The target is VapC9, an archaeal protein with a PIN-like domain. Its binding site is a helical surface where small hydrophobic side chains lie among amides, lysines and arginines. The binder is an antibody Fv. All structures and binding effects described here come from computed models of the complex, and none has been measured.

Target sequence: MKKKKVILDTNFLLIPGQFKIDIFTQIENLVKEPIVLCIINKSIKELNQLAVVGKEKDRFAAKLALVLIRQKNLKTLNSFATKRSVDDIIVRKADNNTYVATQDKALRKRLREKKAKIIGMRQKKYLVII

Starting Fv: VH: QVQLQQSGAELARPGASVKLSCKATGYTFTDYFIQWVKQRPGQGMEWIGAIVPEKGATRYTQKFKGKATLTADKSSSTAFMQLRSLASEDSAVYYCARGSLQNIFEPAYYWGQGTTLTVSS VL: QAVVTQESALTTSPGETVTLTCRSSTGAVTDRHFANWVQEKPDHLFTGLIGGTNNRQPGVPARFSGSLIGDKAALTITGAQTEDEAIYFCALFYDGIRVFGGGTKLTVL

Predicted complex (target, then binder):
Amino acid sequence: MKKKKVILDTNFLLIPGQFKIDIFTQIENLVKEPIVLCIINKSIKELNQLAVVGKEKDRFAAKLALVLIRQKNLKTLNSFATKRSVDDIIVRKADNNTYVATQDKALRKRLREKKAKIIGMRQKKYLVII
Amino acid sequence: QVQLQQSGAELARPGASVKLSCKATGYTFTDYFIQWVKQRPGQGMEWIGAIVPEKGATRYTQKFKGKATLTADKSSSTAFMQLRSLASEDSAVYYCARGSLQNIFEPAYYWGQGTTLTVSS
Amino acid sequence: QAVVTQESALTTSPGETVTLTCRSSTGAVTDRHFANWVQEKPDHLFTGLIGGTNNRQPGVPARFSGSLIGDKAALTITGAQTEDEAIYFCALFYDGIRVFGGGTKLTVL
Repeated sequence: MKKKKVILDTNFLLIPGQFKIDIFTQIENLVKEPIVLCIINKSIKELNQLAVVGKEKDRFAAKLALVLIRQKNLKTLNSFATKRSVDDIIVRKADNNTYVATQDKALRKRLREKKAKIIGMRQKKYLVII
Repeated sequence: QVQLQQSGAELARPGASVKLSCKATGYTFTDYFIQWVKQRPGQGMEWIGAIVPEKGATRYTQKFKGKATLTADKSSSTAFMQLRSLASEDSAVYYCARGSLQNIFEPAYYWGQGTTLTVSS
Repeated sequence: QAVVTQESALTTSPGETVTLTCRSSTGAVTDRHFANWVQEKPDHLFTGLIGGTNNRQPGVPARFSGSLIGDKAALTITGAQTEDEAIYFCALFYDGIRVFGGGTKLTVL
């Protein structure tokens, strides 16, 4: 039985530090299927860049995200397309067996075309399937 | 083979500026950051700051804001540190060291050989 | 500003176990300080040994181990060798900035 993938974009991983929300517990409660939490390898680089050279608020949120990636054992999805954006990589990897956690409206439009399910945040408090 | 080759020794007068270089070979320059460290004889080390060459973004320890300016040239895979308004306390050995953007909590494994700066009147 | 303190010098003999310590002026050292250990050999030869308190870097001999002991970070060399004679620096993270100790000169006689 193949588990569903839940791909989190870089900015979604900043939410625990920015808004003090346990996004992982909420994702587990929202998705009624066995899941694998995933991140694109390039997102790890983006988080590390923020942690080193970002503004103070972003450094804290990125550092927490990096800790949570290890603590929650997020699976890293590798891409050899180093010139593509994280969003482009996510769209290429998305299918009908995929949830994508993102607040980006443009990315959401592209993901609907791939029949991927979308997880978003409402009222800076609650995650929903859109 | 990863190597960080630093520029040669510098002798400067008080009030002058100097620009130190750190040429990186053996890896993809934009996949890592470069950090800079000051070591005075018989003393510990001080972390000066870091640059992420891909976008040129920098961060400095407060003591070195205004003293040090970090830049990078992606085409030559070279990081630079300019020190301005030199004084005797700037006499030190300065190192560049490579930092991982996959885990920023790792120690630097690859260091330059150091550049000795002597500031004397 | 945080101050990181190390022993200035330690002496050991080949085959003995020696422990170097690293103390923070702000209180107990924890895993959130991500203690790093770096070895300096003659002619400014630096090598990273340990990161994240206890994670040995690739190629570092197994006799080097990192830990927390009491309120301090520690580097333990189990079965010291004459080639381990060096200066050892620890560094602790504070909001993404590394703060180095003064270094410990280890002599192996």

Numbering runs sequentially along each chain and follows no antibody scheme. Antibody residues carry the prefix VH or VL, and residues without one belong to the target.

In the starting model, VH Asp31 and VH Glu54 form salt bridges with Lys45, and VL Asp95 forms one with Arg59. VH Phe33 rests on Val52, while CDR-H3 reaches Asn48, Lys63 and Arg70. Each design is compared with the baseline, the best design up to that point.

Predicted affinity after VH G99R stands far above that of the starting Fv. Neither glycine nor arginine at this CDR-H3 position keeps a steady contact with the target, so the effect is presumably indirect, perhaps a restriction of the loop's shape. VH Arg59 gains a hydrogen bond to the Val52 backbone, the VH Gln102 backbone bonds to Asn48, and VH Phe105 meets Leu66. VH Glu54 loses its links to Lys45 and Gln49, and VH Leu101 stops packing against Asn48. This design becomes the baseline.

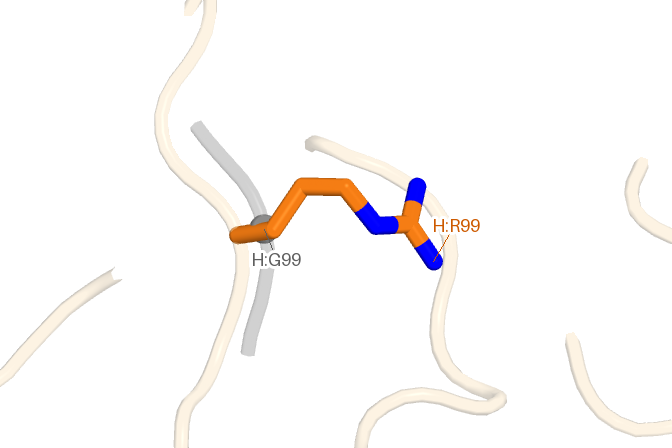
VH G99R, with the old side chain gray and the new one orange; target residues, blue in these close-ups, are too distant to appear here. These views use one predicted model apiece and draw its polar contacts as dashes; the text follows the consensus of the predictions, so the two can differ.

With VH T58S, the Fv is predicted to bind less tightly, and threonine stays. Both side chains only graze Val53 from CDR-H2, so the contacts do not account for the loss.

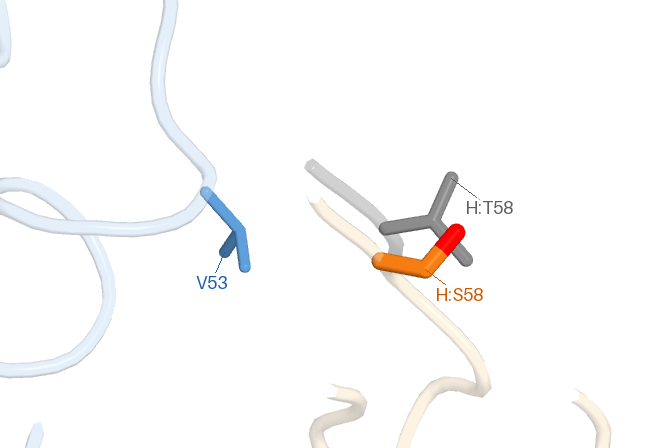
VH T58S beside Val53.

Introduced into the baseline, VL F93N impairs modelled binding and is dropped. The CDR-L3 phenylalanine lies against Lys63, which asparagine scarcely reaches. A small neutral amide probably cannot replace the ring's contact with the long lysine side chain.

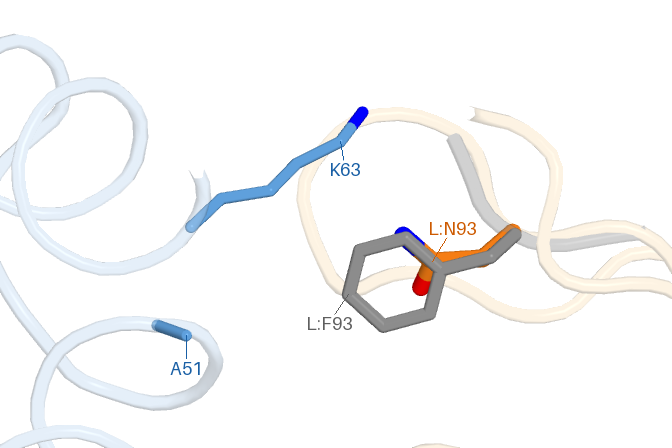
VL F93N with Ala51 and Lys63.

For VH E54Y, the computed change in binding is a decrease, and glutamate is retained. This CDR-H2 residue has had no stable target contact since VH G99R, and tyrosine establishes none. Removing a negative charge near a basic surface may matter, but no direct interaction explains the result.

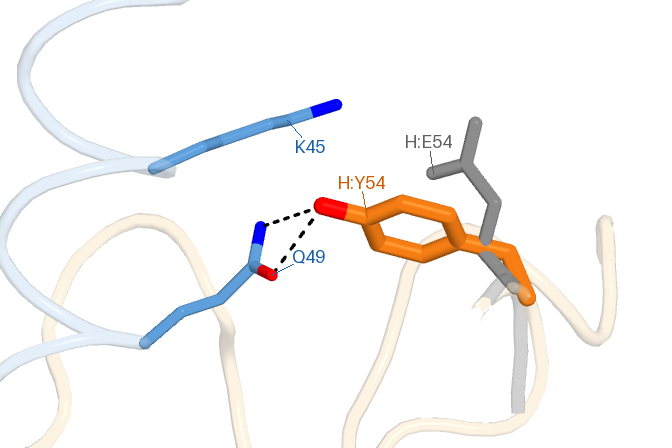
VH E54Y with Lys45 and Gln49.

Following VH I104P, predicted affinity increases. The CDR-H3 isoleucine packs against Asn48, Val52 and Leu66 and makes a backbone hydrogen bond to Asn48. Proline gives up that bond and the Val52 contact, keeps the other packing and adds Ile44. Its ring may stiffen the loop while still offering a nonpolar surface.

Around it, the VH Ser100 backbone bonds to Asn48 in place of VH Gln102, VH Phe33 settles against Asn48, and VL Asp31 pairs with Arg70. VH Arg59 loses its bond to Val52 and its packing on Val53. The proline joins the baseline.

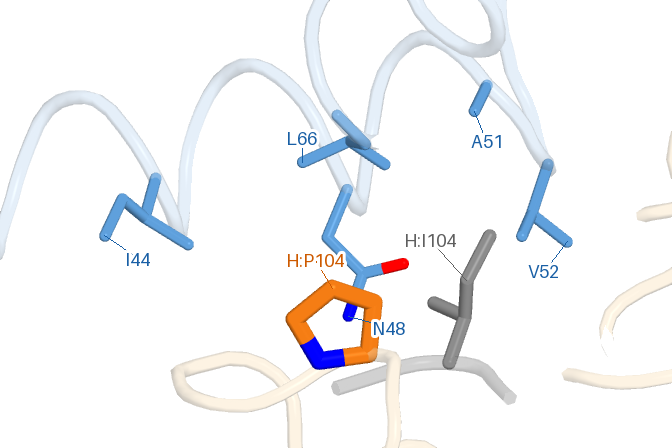
VH I104P among Ile44, Asn48, Ala51, Val52 and Leu66.

Bearing VH F33S, the Fv is expected to bind far less strongly, so phenylalanine remains. Its ring covers Asn48 and Val52 from CDR-H1, whereas serine holds no lasting contact. The likely cost is the loss of a broad nonpolar face over the valine.

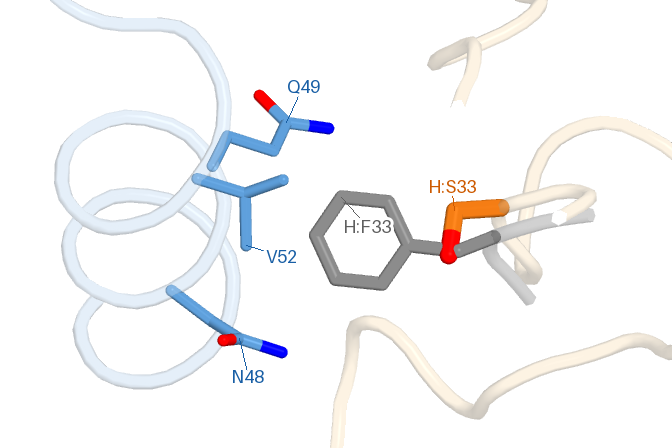
VH F33S with Asn48, Gln49 and Val52.

Modelled affinity after VL R32L rises above that of the baseline. The CDR-L1 arginine only brushes Phe60, Lys63, Leu64 and Val67. Leucine packs against Lys63, Leu64 and Val67, and its backbone forms a hydrogen bond with Lys63. A nonpolar side chain plausibly suits this hydrophobic patch better than a positive charge beside a lysine. Although the salt bridge from VL Asp31 to Arg70 and the contact of VH Leu101 with Lys45 disappear, the mutation is carried forward.

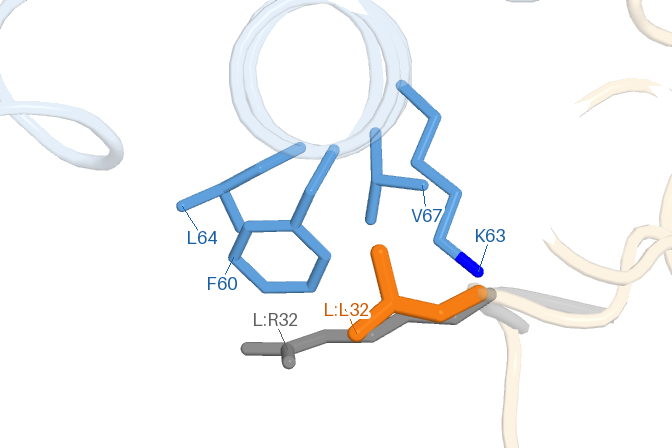
VL R32L facing Phe60, Lys63, Leu64 and Val67.

With VH T58A, the Fv appears in the model to bind about as tightly, and the baseline is unchanged. Alanine, like threonine, makes only glancing contact with Val53. Since it is tolerated, the earlier loss with serine, on a different baseline, is hard to attribute simply to a smaller side chain.

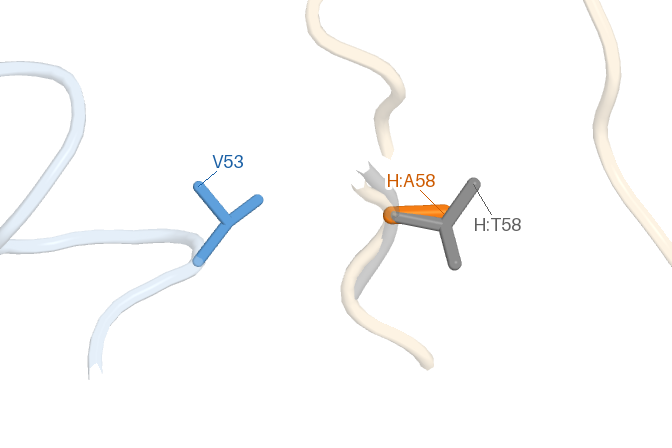
VH T58A beside Val53.

Placed in the baseline, VH Q102N leaves predicted binding essentially unaltered and is not adopted. In CDR-H3, glutamine bonds to the Asn41 backbone and packs against Asn41 and Lys45. The shorter asparagine just skims Ile44 and Lys45, while VH Leu101 regains contact with Lys45. The glutamine's interactions seem either modest in value or replaceable.

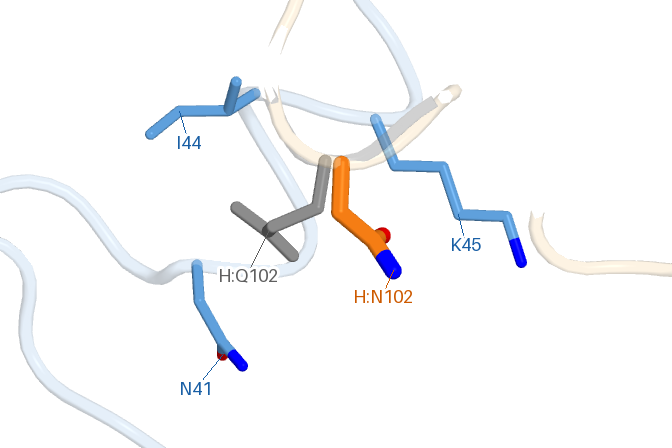
VH Q102N with Asn41, Ile44 and Lys45.

For VH K55R, the calculation shows no clear change in binding, and lysine is kept. Arginine turns a marginal CDR-H2 contact with Gln49 into a hydrogen bond. Such a bond may gain little over the bonds both groups could make with water.

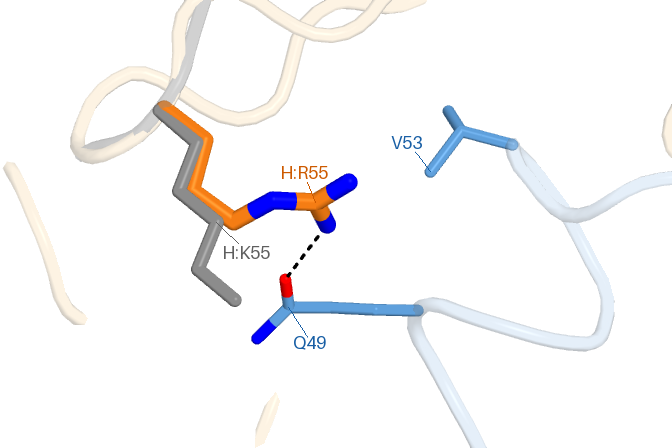
VH K55R with Gln49 and Val53.

Following VL F34L, predicted affinity is roughly maintained, and the baseline stands. Phenylalanine in CDR-L1 rests on Val67, whereas leucine leans on Lys63. VH Phe105 picks up Leu66 and Val67, which suggests that nonpolar packing is redistributed with little net effect.

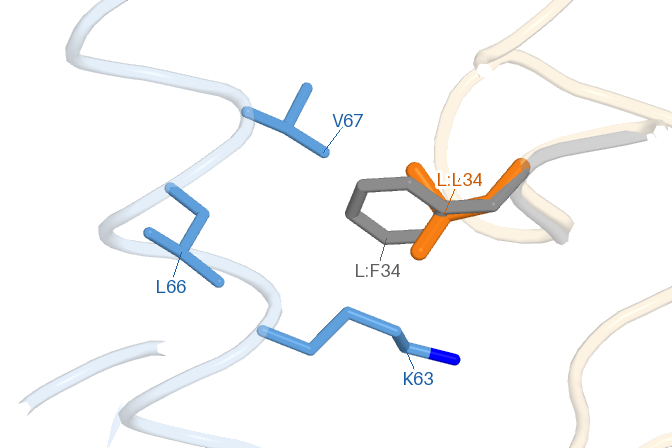
VL F34L with Lys63, Leu66 and Val67.

Bearing VH L101V, the Fv binds with about the same computed strength, so leucine stays. Valine preserves this CDR-H3 position's packing against Gln49 and its backbone bond to Asn48, which needs no particular side chain. New contacts of the valine with Lys45 and of VH Phe33 with Gln49 bring no evident advantage.

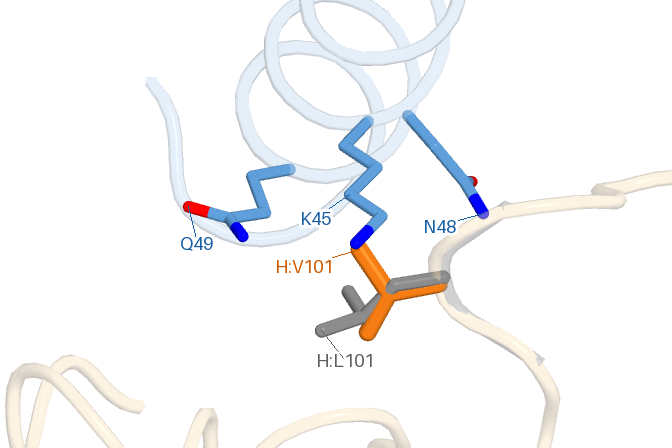
VH L101V with Lys45, Asn48 and Gln49.

Predicted affinity after VH F105E falls far below that of the baseline, and the mutation is discarded. Both residues lie against Arg70 from CDR-H3, but glutamate forms no salt bridge with it. VH Leu101 gains contact with Lys45, and VL Phe34 with Leu66. These changes do not explain so large a loss; the likely cause is the replacement of an aromatic ring by a charge close to hydrophobic Leu66 and Val67.

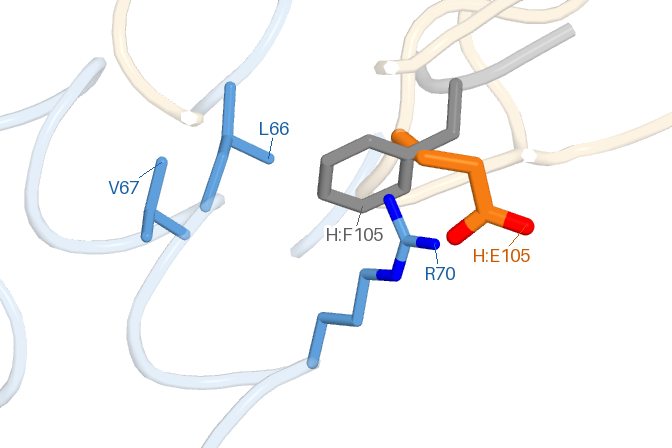
VH F105E with Leu66, Val67 and Arg70.

With VL F93D, the Fv is predicted to bind about as tightly, and phenylalanine is retained. On this baseline the ring contacts Ala51, Val52 and Lys63. Aspartate keeps only Lys63, but adds a salt bridge and a backbone hydrogen bond to it. VH Arg59 also bonds to the Val52 backbone, and both it and VL Asp95 pack against the target's Arg59. Charge pairing may repay the lost packing as neutral asparagine could not, though the two were tested on different baselines.

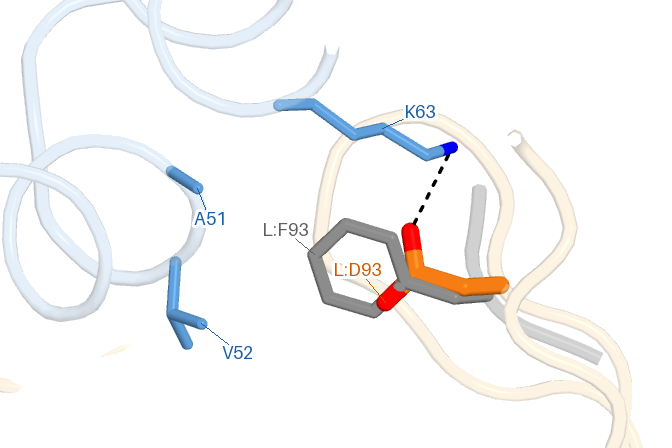
VL F93D with Ala51, Val52 and Lys63.

Swapped into the baseline, VL F34Y makes little difference to modelled binding and is set aside. Tyrosine keeps the Val67 contact, packs against Lys63 and bonds to its backbone, while VH Phe105 again gains Leu66 and Val67. As with leucine, a bulky, largely nonpolar side chain seems sufficient here.

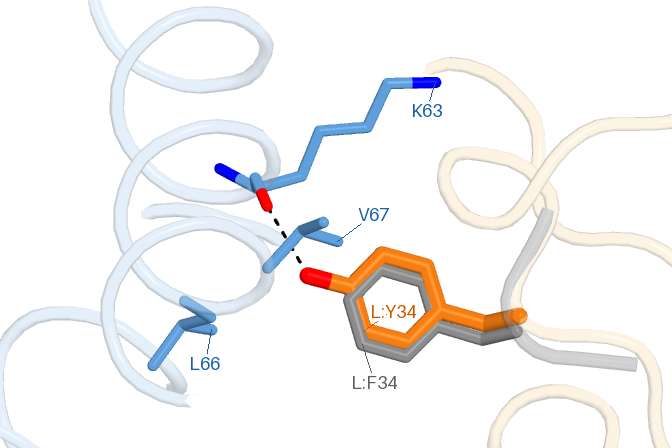
VL F34Y with Lys63, Leu66 and Val67.

The best design overall combines VH G99R, VH I104P and VL R32L. Its interface is modelled with confidence, and its predicted binding is far stronger than that of the starting Fv.

Final Fv: VH: QVQLQQSGAELARPGASVKLSCKATGYTFTDYFIQWVKQRPGQGMEWIGAIVPEKGATRYTQKFKGKATLTADKSSSTAFMQLRSLASEDSAVYYCARRSLQNPFEPAYYWGQGTTLTVSS VL: QAVVTQESALTTSPGETVTLTCRSSTGAVTDLHFANWVQEKPDHLFTGLIGGTNNRQPGVPARFSGSLIGDKAALTITGAQTEDEAIYFCALFYDGIRVFGGGTKLTVL

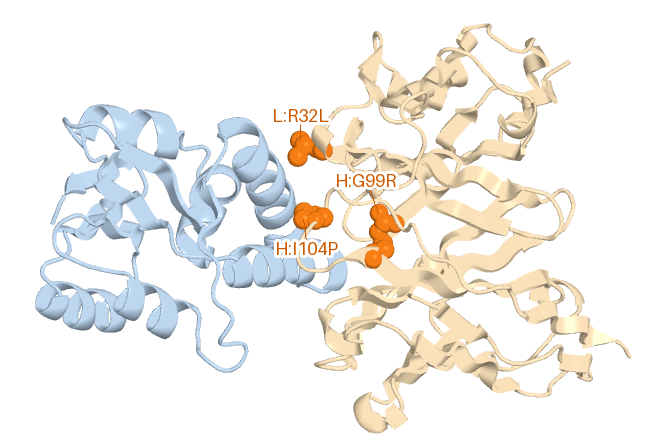
The final complex, with the target pale blue, the Fv pale orange and the side chains that differ from the start as orange spheres.

Against this target, the predictions favor nonpolar cover for the hydrophobic parts of the helices: an aromatic ring at VH 33 over Asn48 and Val52, another at VH 105 against Arg70, and leucine at VL 32 against Lys63, Leu64 and Val67. In CDR-H3 they favor arginine at VH 99 and proline at VH 104, possibly for their effect on a loop whose backbone bonds to Asn48. Salt bridges from VH Asp31 to Lys45 and from VL Asp95 to Arg59 persist, although their worth is untested.

VL 93 accepts either a ring or an acid paired with Lys63, VL 34 accepts phenylalanine, leucine or tyrosine, and VH 55, 101 and 102 tolerate conservative changes. The models argue most strongly against serine at VH 33 and glutamate at VH 105, and also against asparagine at VL 93, tyrosine at VH 54 and serine at VH 58. An added hydrogen bond or a nearby opposite charge is not in itself enough to improve predicted binding.